Researcher: Which surface of the target does this nanobody cover? The target is TrmK, the tRNA (adenine(22)-N(1))-methyltransferase from Mycoplasmoides.

Target sequence: MSKKINFICELIPKIEHNLIIDVGCDHGYLSIKLIENKQSKLVINIDNKKEPLNNAIQNVIRHNYQTQIINILNDGLKNLNQKINFCIPNPNYIVIAGIGTNAIIKILQNDNFSIKETNFILQSEGNINQLKNYLKTNNFEIKNEINKIIKERNFNFILMKKL

Starting nanobody: EVQLVESGGGLVQPGGSLRLSCAASGFTRRPLRMAWFRQAPGKEREFVAESIVGQEPIYGASVVGRFTMSRDDSKNTVYLQMNSLRAEDTAVYYCAAVAFVSPNDVRTYWGQGTLVTVSS

In silico complex, binder last:
Amino acid sequence: MSKKINFICELIPKIEHNLIIDVGCDHGYLSIKLIENKQSKLVINIDNKKEPLNNAIQNVIRHNYQTQIINILNDGLKNLNQKINFCIPNPNYIVIAGIGTNAIIKILQNDNFSIKETNFILQSEGNINQLKNYLKTNNFEIKNEINKIIKERNFNFILMKKL
Amino acid sequence: EVQLVESGGGLVQPGGSLRLSCAASGFTRRPLRMAWFRQAPGKEREFVAESIVGQEPIYGASVVGRFTMSRDDSKNTVYLQMNSLRAEDTAVYYCAAVAFVSPNDVRTYWGQGTLVTVSS
């Protein structure tokens, strides 16, 4: 379990939210930590590749959190409700972390799911200035930007919302 | 009032088959996820299968290839077809659902369980 995941959990208020979504969930460790911390009633893990999603599924099973964590195969947030023919209520938080700036931008461009009240936590492995410029010119409001040194590496986190 | 009612449990010989049903009622909107769990005597609850709307079912490693989950949306019912049953499949089988009762209120619901006994 990475120290980066622990820090992401610290960025989310320590109350039990209704729903948190992790896009590009990798092994699902963020969802597991959020449930352990009682920071969400439900976490949805989304990945567009079967292998990463299966890793998350298996880890959720190992931790016995299948009742609080749902794993969905989808291309980011693109047409999520339509593709599953179900109206998922708007999440309190969407986390998009550990991927490149272009991938984050593509997910945000195809997001027809979230609303103005949804909080985003972004952590890009790519060009941070490119990401910030995209957000500023595409109807997003950066609420906070945090640089955190974890194991001698600098990680940039952006908290933002749609305008 | 939301209710999940399991049925179809019983006594079966090894190698046999059973079909479990879980009838869901009282939901204003269908559940996002339906799942089967089981609990054998003296053991912790074990994940068996889940069905998320619009996704293929997912199975626990101990049952994959032998169990098949399906749903009938017209009856608000999910099924678990259990084939090639073994003694270690003996357990109380529980249906569970994750549903939104309002946009800000997600809940997990459980049925009371149905007993499956596999013995000669």

Modeller: It covers a hydrophobic patch formed by the target's strand residues L42 and I70 and loop residues F86 and P89, along with polar neighbours such as Q66 and T67. Numbering is sequential along each chain, with no antibody scheme. All structures and outcomes here are computed predictions, and real binding may differ.

Researcher: Round 1 makes the binder mutations L32->R, I52->Y and P103->T. L32 touches the target's I70 and F86, I52 touches I70, and the P103 backbone hydrogen-bonds to N18. What happens?

Modeller: Together they are predicted to impair binding severely. No reliable pose emerges, so the new contacts are unknown. A charged arginine may suit that hydrophobic spot poorly, but no mutation can be singled out.

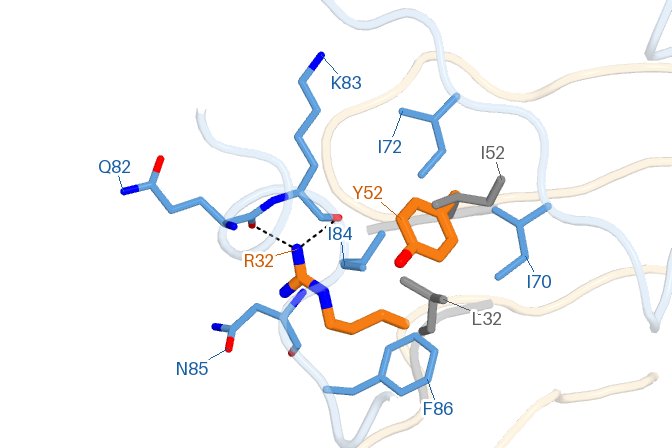
L32->R and I52->Y near target I70, I72 and F86, with old side chains gray, new ones orange and target residues blue. These views use one predicted model apiece and draw its polar contacts as dashes; the discussion ignores those that don't recur across predictions.

Researcher: Round 2 tries L32->K, F100->Y and D105->S on the starting design. L32 lies against target I70 and F86, F100 against F86 and P89, and D105 forms a salt bridge with K41.

Modeller: This set is also predicted to impair binding greatly, and the binder's placement is uncertain. Both rounds put a charge at position 32, a plausible shared cause that neither isolates.

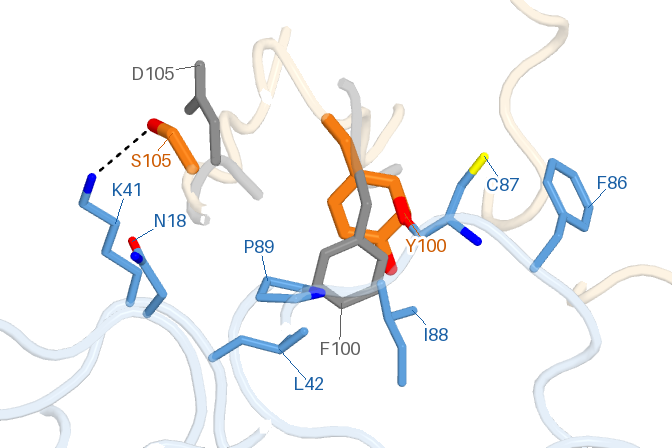
F100->Y and D105->S near target N18, K41, F86 and P89.

Researcher: Round 3 is P103->G alone, at the CDR3 residue whose backbone bonds to target N18.

Modeller: It is predicted to improve binding and becomes the running best. G103 only grazes target P89, and the binder's V106 loses its hold on N18. However, F100 gains target L19, and N104 gains H17 and L19. Glycine's flexibility probably lets the loop settle with these neighbours better placed.

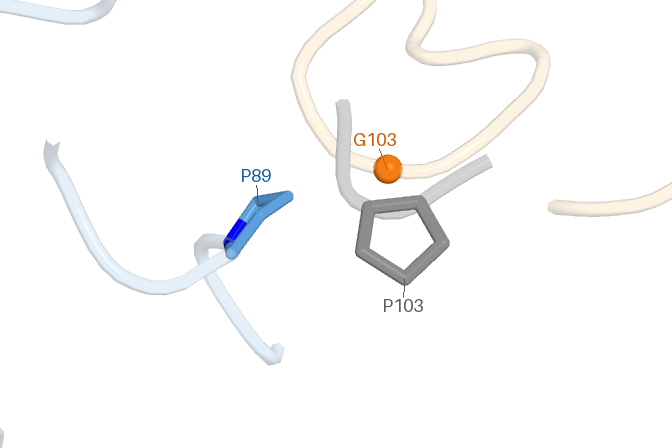
P103->G beside target P89.

Researcher: With G103 carried forward, round 4 makes R30->T in CDR1. The arginine touches target N85 and F86 and hydrogen-bonds to the N85 backbone.

Modeller: Predicted binding stays about level, so R30 remains. Threonine touches target C87 instead, which suggests that the arginine's contacts are replaceable.

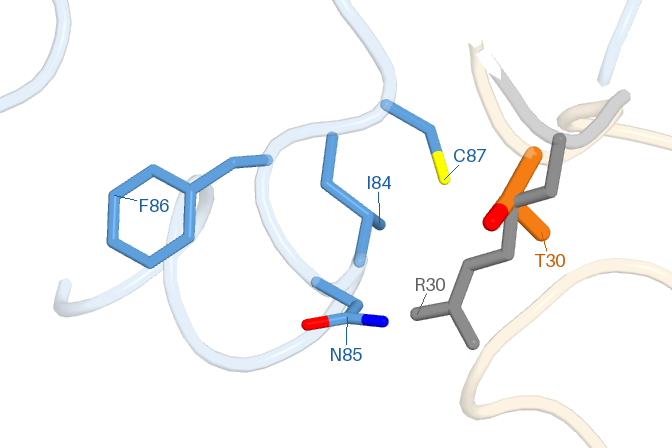
R30->T near target N85, F86 and C87.

Researcher: What about I52->N in round 5, where the CDR2 isoleucine rests on target I70?

Modeller: It is predicted to leave binding much the same and is not kept. Asparagine still meets I70, while the binder's Q55 shifts its hydrogen bond from the backbone of target L73 to that of N71. This contact apparently does not require a hydrophobic side chain.

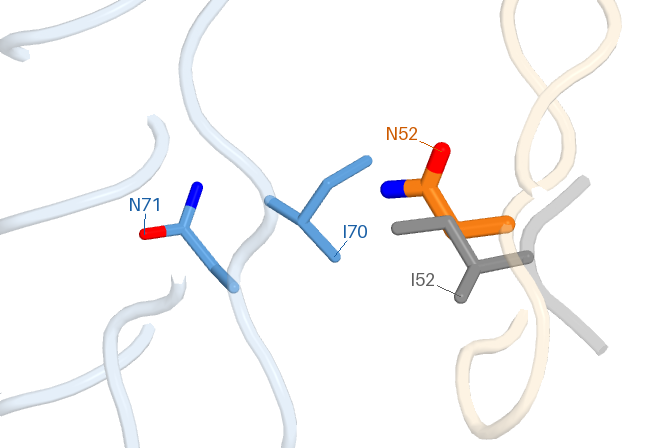
I52->N beside target I70 and N71.

Researcher: Round 6 is F100->V in CDR3. In the running best, that ring sits among target L19, L42, F86 and P89.

Modeller: Valine is predicted to impair binding sharply. It reaches only target I88 and P89, and the binder's R30 loses its bond to N85. A short, branched side chain probably cannot span the hydrophobic hollow that the ring fills.

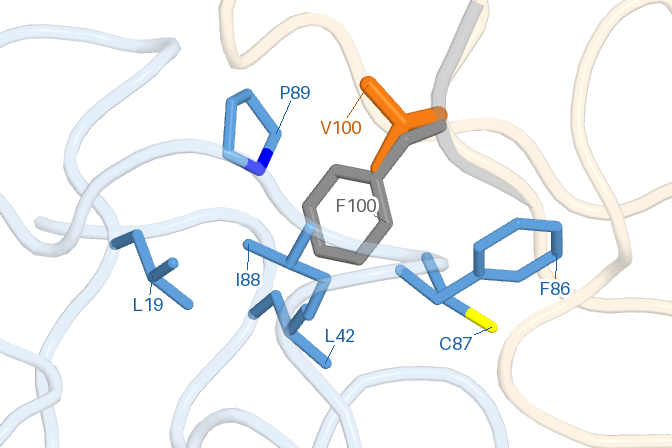
F100->V among target L19, L42, F86, I88 and P89.

Researcher: Round 7 reverses a charge in CDR2 with E56->K. The glutamate has no lasting contact with the target.

Modeller: Binding is predicted to be essentially unchanged, and the running best stands. Lysine finds no regular partner either, which likely explains the tolerance. The binder's R29 gains a hydrogen bond to the backbone of target C87, without evident benefit.

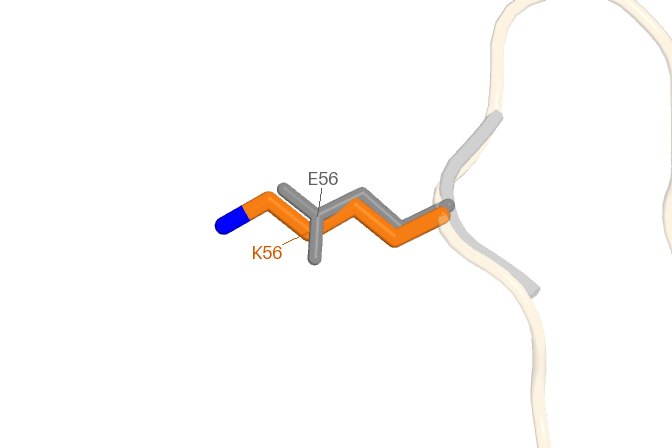
E56->K, with no target residue near enough to draw.

Researcher: Round 8 takes F100->Y alone, adding a hydroxyl to the ring that contacts target L19, L42, F86 and P89.

Modeller: That addition is predicted to impair binding heavily. Tyrosine touches just I88 and P89. CDR1 contacts shift too, with R30 leaving target N85 and F86, and L32 gaining I84, C87 and I88. The hydroxyl may be too polar or too bulky for the hollow, so an aromatic ring alone seems insufficient.

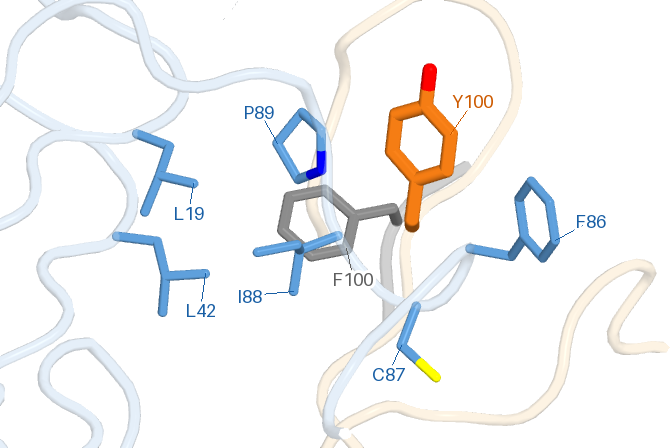
F100->Y among target L19, L42, F86, I88 and P89.

Researcher: Round 9 combines Q55->S, N104->E and D105->N. Q55 touches target I72 and bonds to the L73 backbone. N104 touches H17 and L19 and hydrogen-bonds to N92 and the N90 backbone, while D105 leans on H17.

Modeller: The trio is predicted to impair binding by a wide margin. S55 and N105 have no persistent contacts, and E104 meets only target P89. Losing hydrogen bonds in both CDR2 and CDR3 is a likely cause, though each mutation's share is unknown.

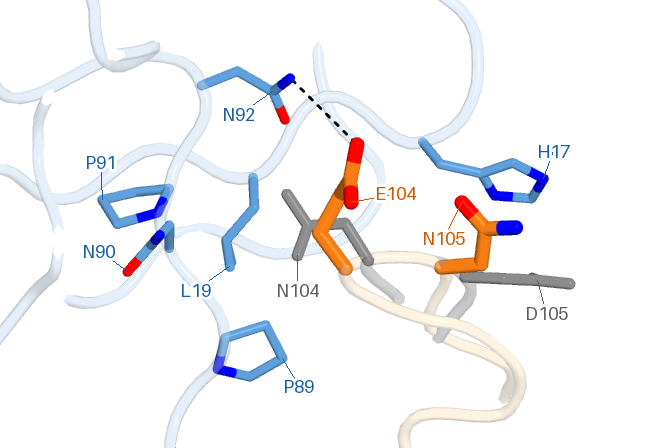
N104->E and D105->N near target H17, L19, P89, N90 and N92.

Researcher: Round 10 makes P31->L in CDR1, where proline just brushes target F86.

Modeller: Little change in binding is predicted, and P31 stays. Leucine meets F86 just as lightly, so its extra hydrophobic surface probably goes unused.

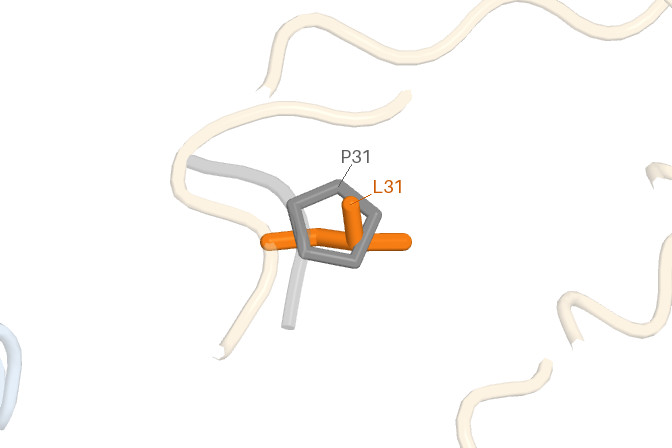
P31->L, with no target residue close enough to show.

Researcher: Round 11 brings I58->V, F100->I and N104->S. I58 touches I57 on a target helix, F100 occupies the hollow, and N104 bonds to target N90 and N92 while touching H17 and L19.

Modeller: These are predicted to impair binding strongly. V58 keeps I57, but I100 and S104 each reach only P89. The CDR3 losses look the likelier cause, consistent with the single mutations at position 100.

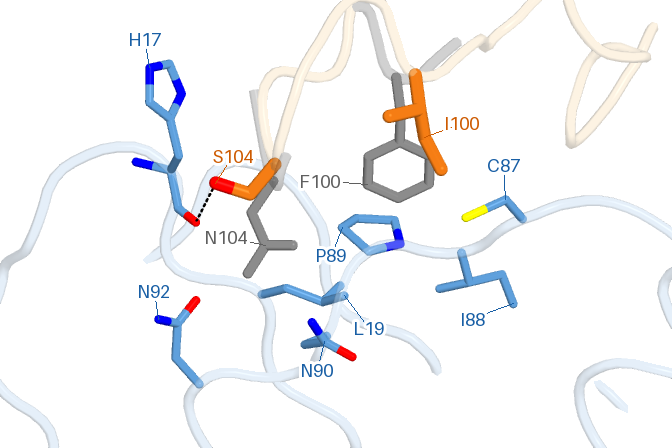
N104->S and F100->I near target H17, L19, P89, N90 and N92.

Researcher: Round 12 has P31->F, I58->E and F100->V. Beforehand, P31 skims target F86, I58 meets I57, and F100 contacts L19, L42, F86 and P89.

Modeller: The combination is predicted to impair binding. F31 and E58 keep the old contacts, while V100 holds F86 and P89 but misses L19 and L42. The setback is milder than with F100->V alone, perhaps because CDR3 regains backbone bonds to target N18 and the salt bridge to K41.

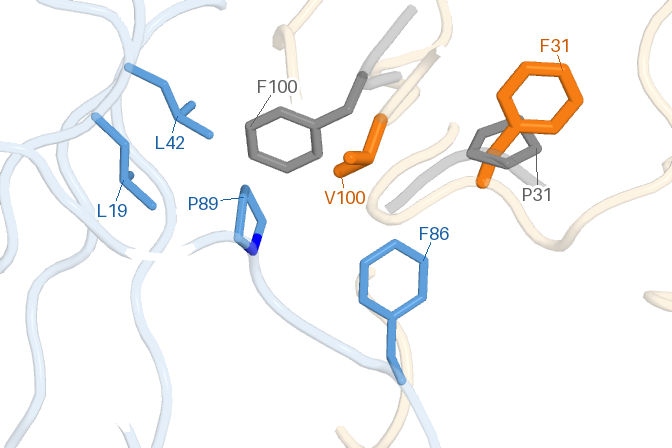
F100->V and P31->F near target L19, L42, F86 and P89.

Researcher: The running best still carries only P103->G. Round 13 adds V98->T in CDR3, where valine now lies against target T67.

Modeller: This is predicted to improve binding, and it is carried forward. Threonine makes only glancing contact with target T67 and I70, so the contacts do not explain the gain. A hydroxyl on a similarly shaped side chain may suit this partly polar spot.

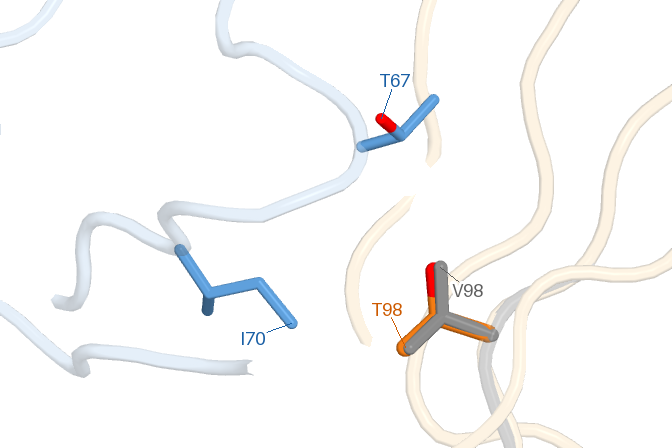
V98->T beside target T67 and I70.

Researcher: Round 14 tries E50->Y in CDR2. The glutamate scarcely reaches target Q66.

Modeller: Tyrosine there is predicted to impair binding drastically, leaving no dependable pose to inspect. The large ring might crowd the interface or disturb the binder's own loops, but that is conjecture.

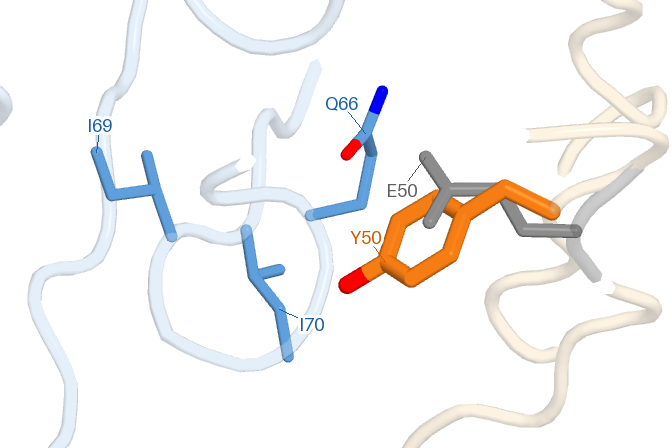
E50->Y laid onto the earlier design's pose, near target Q66, I69 and I70.

Researcher: Round 15 joins R33->Y in CDR1 with N104->R and T108->V in CDR3. R33 bonds to the backbone of target Q66 and T67 and touches T67 and I70. N104 engages H17, L19, N90 and N92, and T108 touches T67.

Modeller: The three together are predicted to improve binding and give a new running best. Y33 loses the backbone bonds but lies against Q66, T67 and I70. R104 keeps the bonds to N90 and N92 and touches L19, P91 and N92, while V108 stays on T67. The binder's T98 gains a hydrogen bond to the T67 backbone as W110 loses contact with that residue. A better fit around T67 could be responsible, though this round alone cannot assign credit.

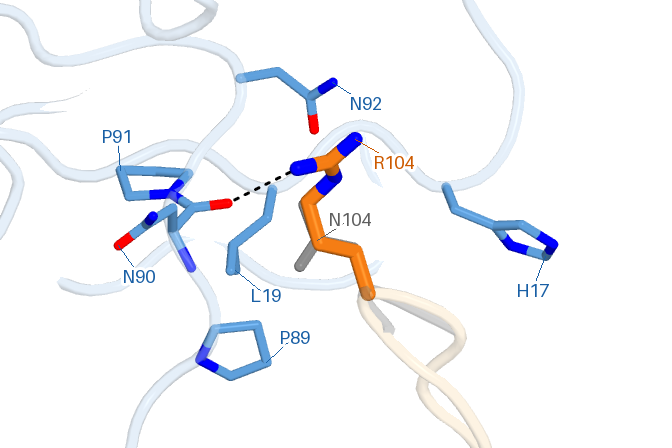
N104->R near target H17, L19, N90, P91 and N92.

Researcher: Round 16 makes R104->N, removing the arginine that touches target L19 and P91 and bonds to N90 and N92.

Modeller: Binding is predicted to hold about steady, so R104 stays. Asparagine makes the same hydrogen bonds and touches H17 and L19. Those shared bonds probably matter more than charge, and the previous gain likely comes from R33->Y, T108->V or both.

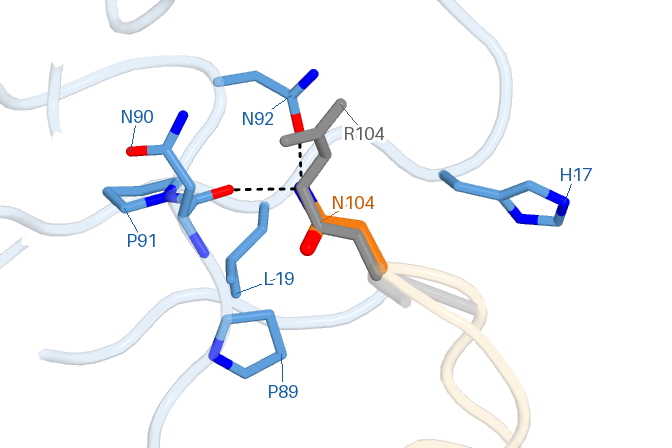
R104->N near target H17, L19, N90, P91 and N92.

Researcher: Which design comes out best overall?

Modeller: The one from round 15, carrying R33->Y, V98->T, P103->G, N104->R and T108->V. Together these are predicted to improve binding greatly over the start, with a confidently modelled interface.

Final nanobody: EVQLVESGGGLVQPGGSLRLSCAASGFTRRPLYMAWFRQAPGKEREFVAESIVGQEPIYGASVVGRFTMSRDDSKNTVYLQMNSLRAEDTAVYYCAATAFVSGRDVRVYWGQGTLVTVSS

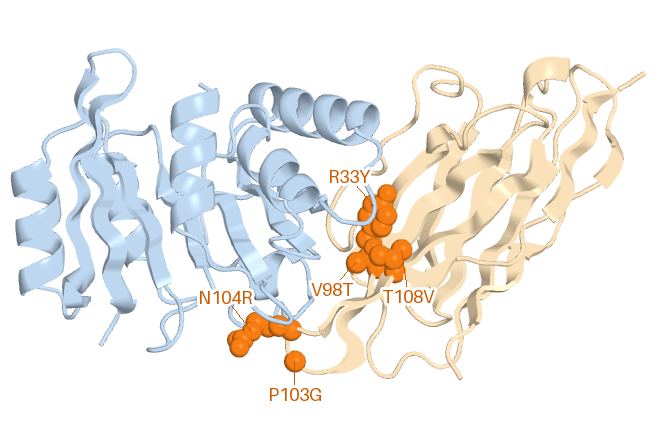
The whole final complex, with the target pale blue, the binder pale orange and side chains that differ from the start as orange spheres.

Researcher: So what does this target want from a binder?

Modeller: The predictions favor phenylalanine at binder position 100, against target L19, L42, F86 and P89, with a flexible glycine at 103. At 104 they favor asparagine or arginine, which can hydrogen-bond to target N90 and N92. Around target T67 and I70, they favor a small polar threonine at 98 and the pairing of aromatic Y33 with hydrophobic V108. Binder positions 30, 31, 52 and 56 each tolerate the single mutation tried, without gain.

They argue against valine or tyrosine at 100 and a bulky tyrosine at 50. Less certainly, since the evidence comes from combined mutations, they also discourage a positive charge in place of L32, isoleucine at 100, and glutamate or serine at 104.